Scientist: The target is an SRPBCC family protein from Candidatus Rokubacteria bacterium: MPPLSHCVTAECAVPARRAYAFLADGLEVGRWALGSFAASKVGRNLFRGRSLFDGTDVLYRPVGDAARLIVDYHVGTKPQALAPRVMARVVPGEATGRDKGSCLVTLVAWRDASMSEARWERLVACHEVEIRLVQALLAEGKGP

The starting nanobody, numbered sequentially along its chain, is: EVQLVESGGGLVQAGGSLRLSCVASGITIANDLMAWYRQPPGNERDWVATIFQGFTLYADSVKGRFTVSRDNAKNTLYLQMNSLEPEDTATYYCWDLFKDIWGQGTLVTVSS

Modelled complex:
Amino acid sequence: MPPLSHCVTAECAVPARRAYAFLADGLEVGRWALGSFAASKVGRNLFRGRSLFDGTDVLYRPVGDAARLIVDYHVGTKPQALAPRVMARVVPGEATGRDKGSCLVTLVAWRDASMSEARWERLVACHEVEIRLVQALLAEGKGP
Amino acid sequence: EVQLVESGGGLVQAGGSLRLSCVASGITIANDLMAWYRQPPGNERDWVATIFQGFTLYADSVKGRFTVSRDNAKNTLYLQMNSLEPEDTATYYCWDLFKDIWGQGTLVTVSS
Repeated sequence: MPPLSHCVTAECAVPARRAYAFLADGLEVGRWALGSFAASKVGRNLFRGRSLFDGTDVLYRPVGDAARLIVDYHVGTKPQALAPRVMARVVPGEATGRDKGSCLVTLVAWRDASMSEARWERLVACHEVEIRLVQALLAEGKGP
Repeated sequence: EVQLVESGGGLVQAGGSLRLSCVASGITIANDLMAWYRQPPGNERDWVATIFQGFTLYADSVKGRFTVSRDNAKNTLYLQMNSLEPEDTATYYCWDLFKDIWGQGTLVTVSS
């Protein structure tokens, strides 16, 4: 039985509030989401990215909850049929005995029932790369 | 100036091997997400492989035959292509995602 979800976590060397703001910013999503890269805004809190893998357009709406440091990503190909299949969760570093200037970022994906095994395996591998890309981009924006 | 330059393309018989190089100048690629794409004649540009921090991803059509790697000391990205097929005929491009820079491409022709 293939798993129904995938979670991946990285420690990021920035405060939780900053990581949340980055993840909730629909244009910034286009810098780390390989399946919806190079984002542009196409409506009220609606963004279009392009898959680096096949060049198709993907629509998404980041729905943030700043109090809980959660971003639900509603994704799809039609604005009226977006589904919340991806989530980012940020945990402040001090909440798990880590530095106050750090945080944990978790990406979660839920497998759509129609998704082939090959497509799911690619999504999982993409999230493993993307969590590292998020970590790197947050660190880059921290300095000079 | 800042550029990526591919080399190593050419004519090869089916079943053969080639190694492509992508040399970066004016930038350092060691910590960047790097990718190979290819554009078959008369077709759209297709993703081939990606590398970031030791993690690699491959298109299904090349998995097991192609290997992406980099040599940080030489500031160079590689694509080792084994068991080449006529369907691999394309112009191959390297891309630096962080800097959004493409190379000019190197042509690979695989004859049957």

Colleague: Every structure and effect on binding here is a computed prediction, presumably a reasonable guess, but not a measurement.

Scientist: Does F52->L, in the binder's CDR2, improve complementarity with the target?

Colleague: No, predicted binding is far worse. The binder's F52 lies against V129, R132, L133 and A136, a largely hydrophobic helical face of the target. With leucine, no reliable bound arrangement emerges. Leucine is hydrophobic too, but it may lack the broad, flat surface needed to cover that face.

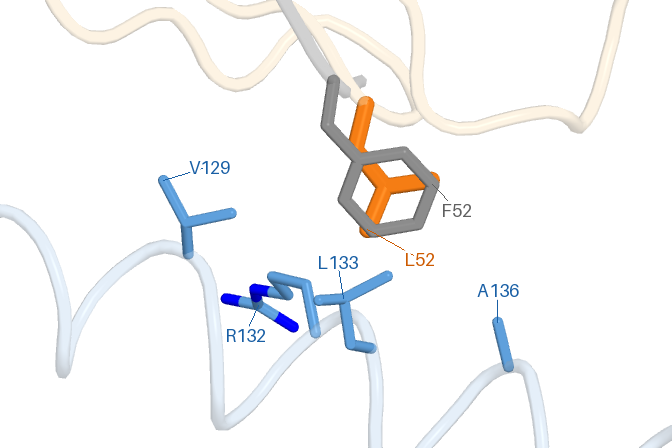
F52->L beside target V129, R132, L133 and A136, with the old side chain gray, the new one orange and target residues blue. These views use one predicted model apiece and draw its polar contacts as dashes; the discussion ignores those that don't recur across predictions.

Scientist: Would F52->D be a gain or a loss for binding?

Colleague: A large predicted loss, with no dependable placement on the target. Aspartate could in principle pair with the target's R132, but it probably gives up the ring's packing and puts a charge beside nonpolar side chains.

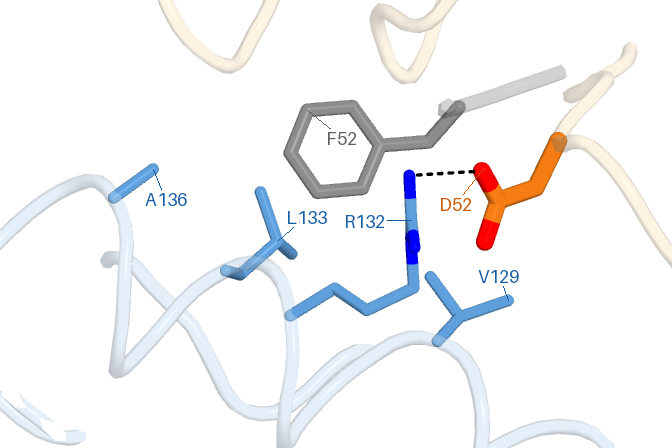
F52->D with target residues V129, R132, L133 and A136.

Scientist: Does the F52->I variant bind less well than the baseline?

Colleague: Yes, much less well in the prediction, and where it sits becomes uncertain. Isoleucine branches close to the backbone and is shorter than phenylalanine, so it may not span the target's surface from V129 to A136.

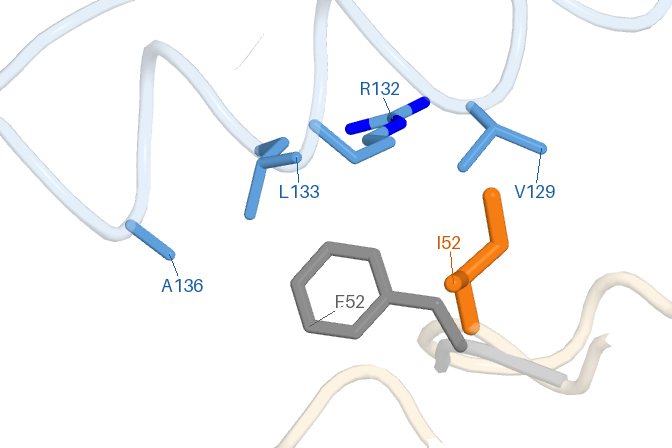
F52->I laid onto the earlier design's pose, with target V129, R132, L133 and A136.

Scientist: Does Q53->W, next door in CDR2, improve the fit?

Colleague: No, modelled binding worsens sharply. The binder's glutamine only grazes the target's R132, and the tryptophan design finds no convincing way to dock. So light a contact doesn't explain so large a drop, though the bulky ring might crowd the edge of the site or disturb the loop carrying F52.

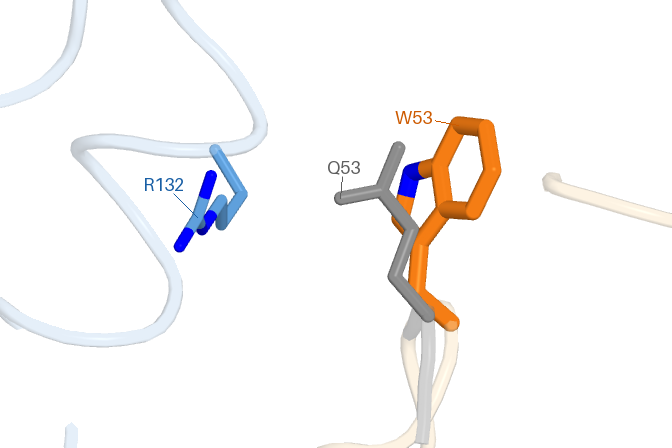
Q53->W with target residue R132.

Scientist: Would L33->D, in CDR1, be a gain or a loss?

Colleague: A heavy loss, by prediction. The binder's L33 rests on L34 in a target loop, and with aspartate the complex has no trustworthy geometry. Shielding a carboxylate from water is costly, and a leucine neighbor offers nothing to compensate.

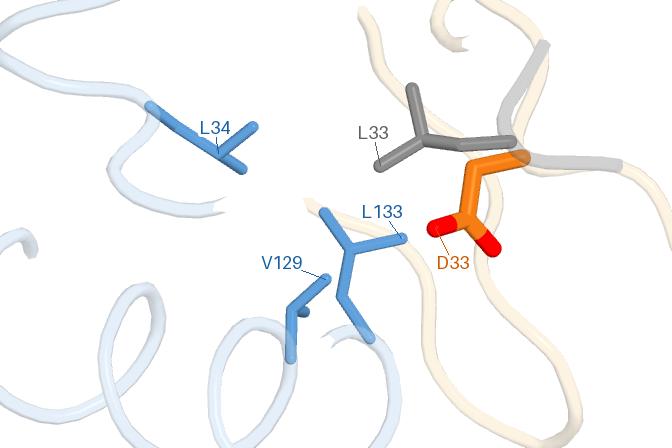
L33->D laid onto the earlier design's pose, with target L34, V129 and L133.

Scientist: Does the design with F52->M bind less well than the baseline?

Colleague: Yes, it is expected to bind far less well, and its position on the target is unresolved. Methionine is long and nonpolar, but flexible. It presumably can't reproduce the rigid surface that phenylalanine presents to the target's helix.

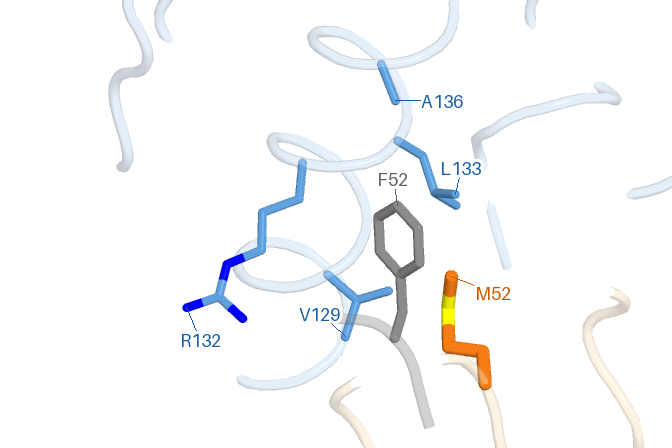
F52->M with target residues V129, R132, L133 and A136.

Scientist: Does L33->R make the binder more complementary to the target?

Colleague: No, computed binding falls steeply. The leucine contact with the target's L34 gives way to no credible binding mode. Both charges now fare badly here, which suggests that this position needs a nonpolar side chain.

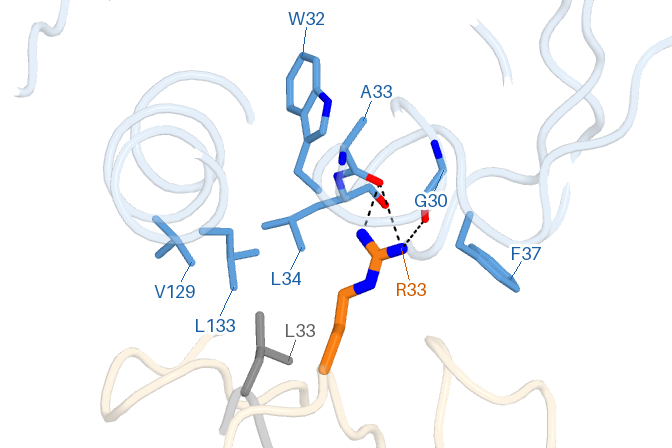
L33->R with target residues including L34, F37, V129 and L133.

Scientist: Is L97->V, in CDR3, a gain or a loss?

Colleague: A predicted gain, and V97 goes into the baseline. Like leucine, valine contacts the target's F37. Meanwhile the binder's L33 trades the target's L34 for F37. The shorter side chain may let the binder settle differently around that ring while keeping the contact hydrophobic.

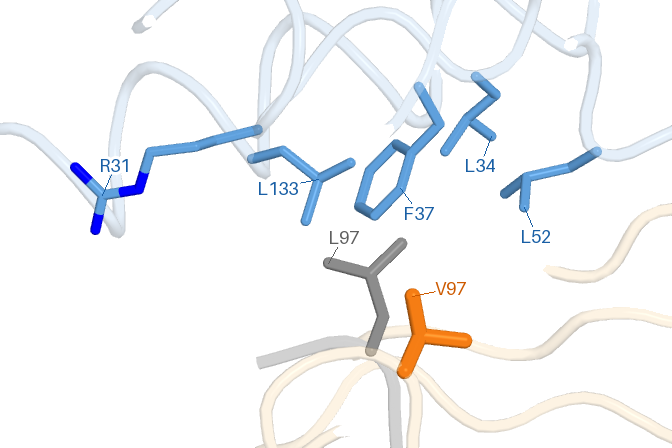
L97->V with target residues R31, L34, F37, L52 and L133.

Scientist: On that baseline, does the F52->W variant bind less well?

Colleague: Yes, predicted binding is much weaker. The binder's F52 now sits against the target's R132, L133 and A136, whereas tryptophan yields no well-defined complex. Being aromatic seems insufficient, and the larger double ring may not fit the space.

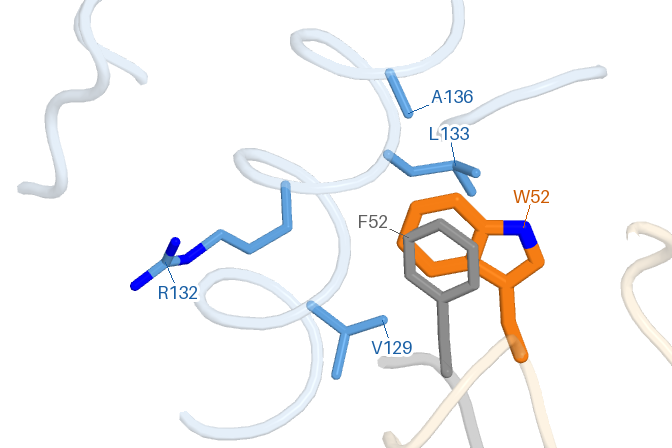
F52->W with target residues V129, R132, L133 and A136.

Scientist: With V97 in place, does F52->L improve complementarity?

Colleague: No, binding again comes out far worse in the prediction. Phenylalanine's contacts with the target's R132, L133 and A136 have no dependable replacement, so the CDR3 swap doesn't appear to relieve the need for that ring.

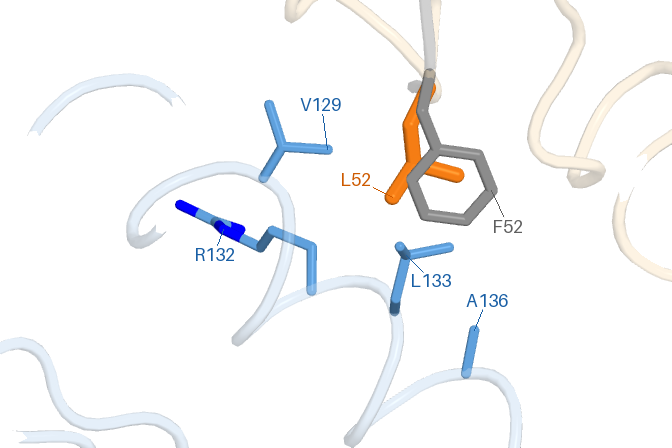
F52->L in the V97 design, with target V129, R132, L133 and A136.

Scientist: Would F52->Y be a gain or a loss?

Colleague: A large modelled loss, leaving the docking uncertain. Tyrosine keeps the ring and adds only a hydroxyl. Near the target's L133 and A136, that group may lack room or a hydrogen-bonding partner. The site appears selective for both shape and polarity.

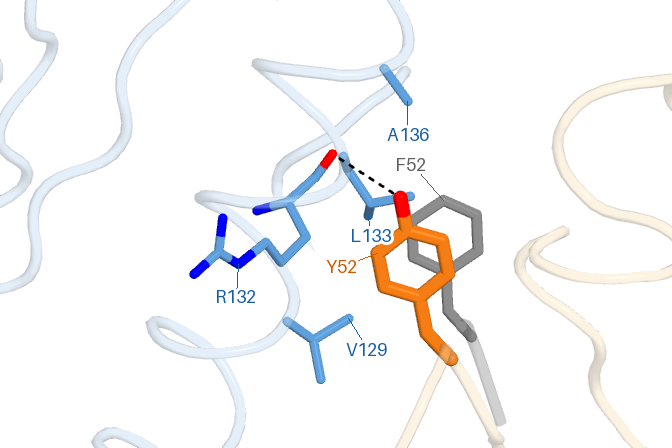
F52->Y with target residues V129, R132, L133 and A136.

Scientist: Does the V97->I design bind less well than the baseline?

Colleague: No, it is predicted to bind better, and I97 is carried forward. The contact with the target's F37 remains, and elsewhere the binder's framework K63 gains a salt bridge with the target's E121. Isoleucine keeps valine's branching near the backbone and adds a carbon, which may fill the space better. The contacts don't settle whether packing or the salt bridge matters more.

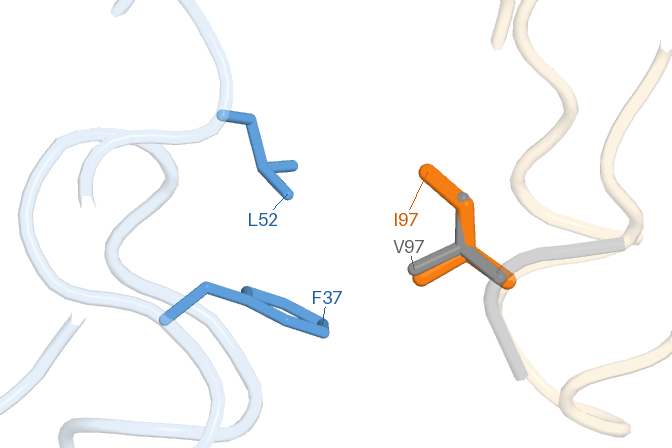
V97->I with target residues F37 and L52.

Scientist: Does F55->L, in CDR2, improve the fit to the target?

Colleague: Yes, computed binding improves, so L55 joins I97 in the baseline. The binder's F55 leans on the target's R132, while leucine meets V129 instead. The binder's F52 also regains its contact with V129. The smaller side chain plausibly lets the loop sit more snugly on the nonpolar part of the helix.

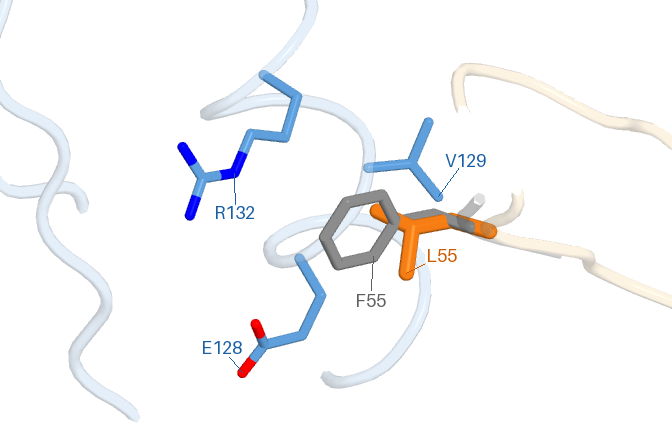
F55->L with target residues E128, V129 and R132.

Scientist: Would I97->W be a gain or a loss for binding?

Colleague: A predicted loss, so I97 stays. Tryptophan contacts the target's R31 and L52 in place of F37, and the binder's L55 picks up the target's R132. The new contacts don't seem to make up for leaving F37, perhaps because the ring is too large for the spot that valine and isoleucine occupy.

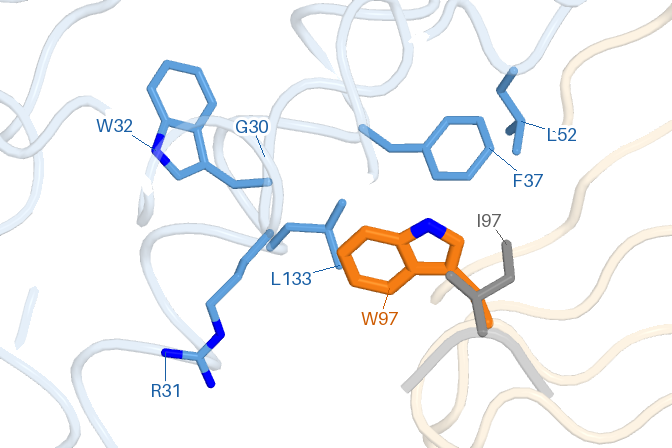
I97->W with target residues including R31, F37 and L52.

Scientist: With L55 and I97 present, does the F52->L variant bind less well than the baseline?

Colleague: Yes, far less well, as modelled. Phenylalanine covers the target's V129, R132, L133 and A136, and leucine again leaves the complex without a reliable arrangement. The same swap that helps at binder position 55 hurts here, so the value of a ring seems to depend on the surface it faces.

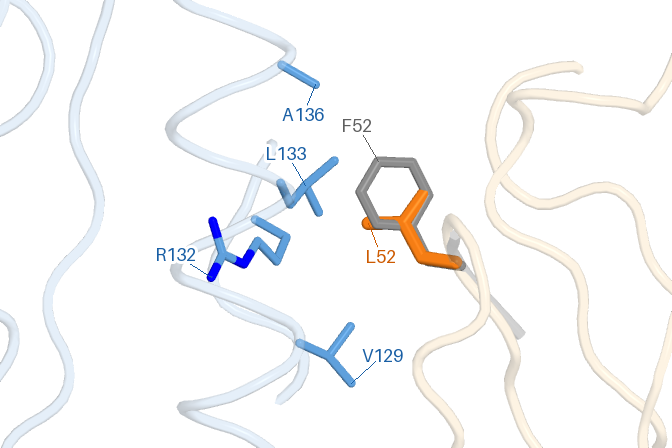
F52->L in the L55 and I97 design, with target V129, R132, L133 and A136.

Scientist: Which design is best overall?

Colleague: The one carrying F55->L and L97->I, the latter reached through valine. It is predicted to bind far better than the start, although its modelled interface is only moderately certain. Its sequence is: EVQLVESGGGLVQAGGSLRLSCVASGITIANDLMAWYRQPPGNERDWVATIFQGLTLYADSVKGRFTVSRDNAKNTLYLQMNSLEPEDTATYYCWDIFKDIWGQGTLVTVSS

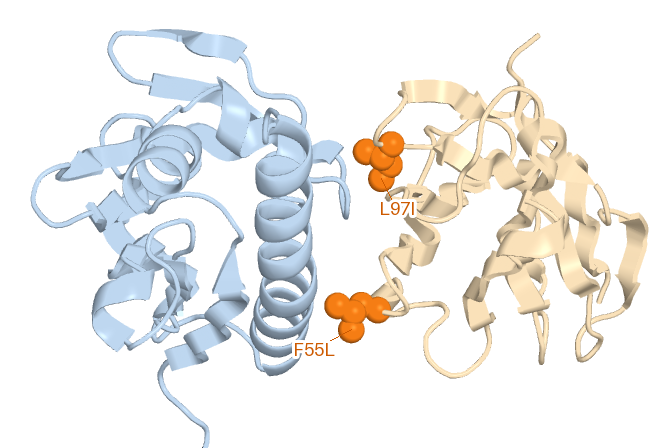
The final complex, with the target pale blue, the binder pale orange and the side chains that differ from the start as orange spheres.

Scientist: What does this target want from a binder?

Colleague: The predictions favor closely fitted hydrophobic side chains. On the target's helical surface, the binder's F52 covers V129, R132, L133 and A136, and no replacement tried comes close. Leucine is preferred to phenylalanine at binder position 55, against the target's V129. The binder's L33 ends up against the target's L133, and a nonpolar residue is favored there. On the loop side, binder position 97 does best with isoleucine, a medium-sized, branched partner for the target's F37.

Other binder residues contribute contacts but are never swapped, so their preferences are untested. L57 meets the target's F53, A125, C126 and V129, and F98 meets its L133. The binder's W47 lies against the target's L52 and F53. That same L52 touches the binder's W95 and forms a backbone hydrogen bond with the binder's Y37. The K63 salt bridge is absent from the final interface, so it is a doubtful feature to build on.

The predictions argue against charge at binder positions 33 and 52, against tryptophan at 52, 53 and 97, and against even conservative replacements for F52.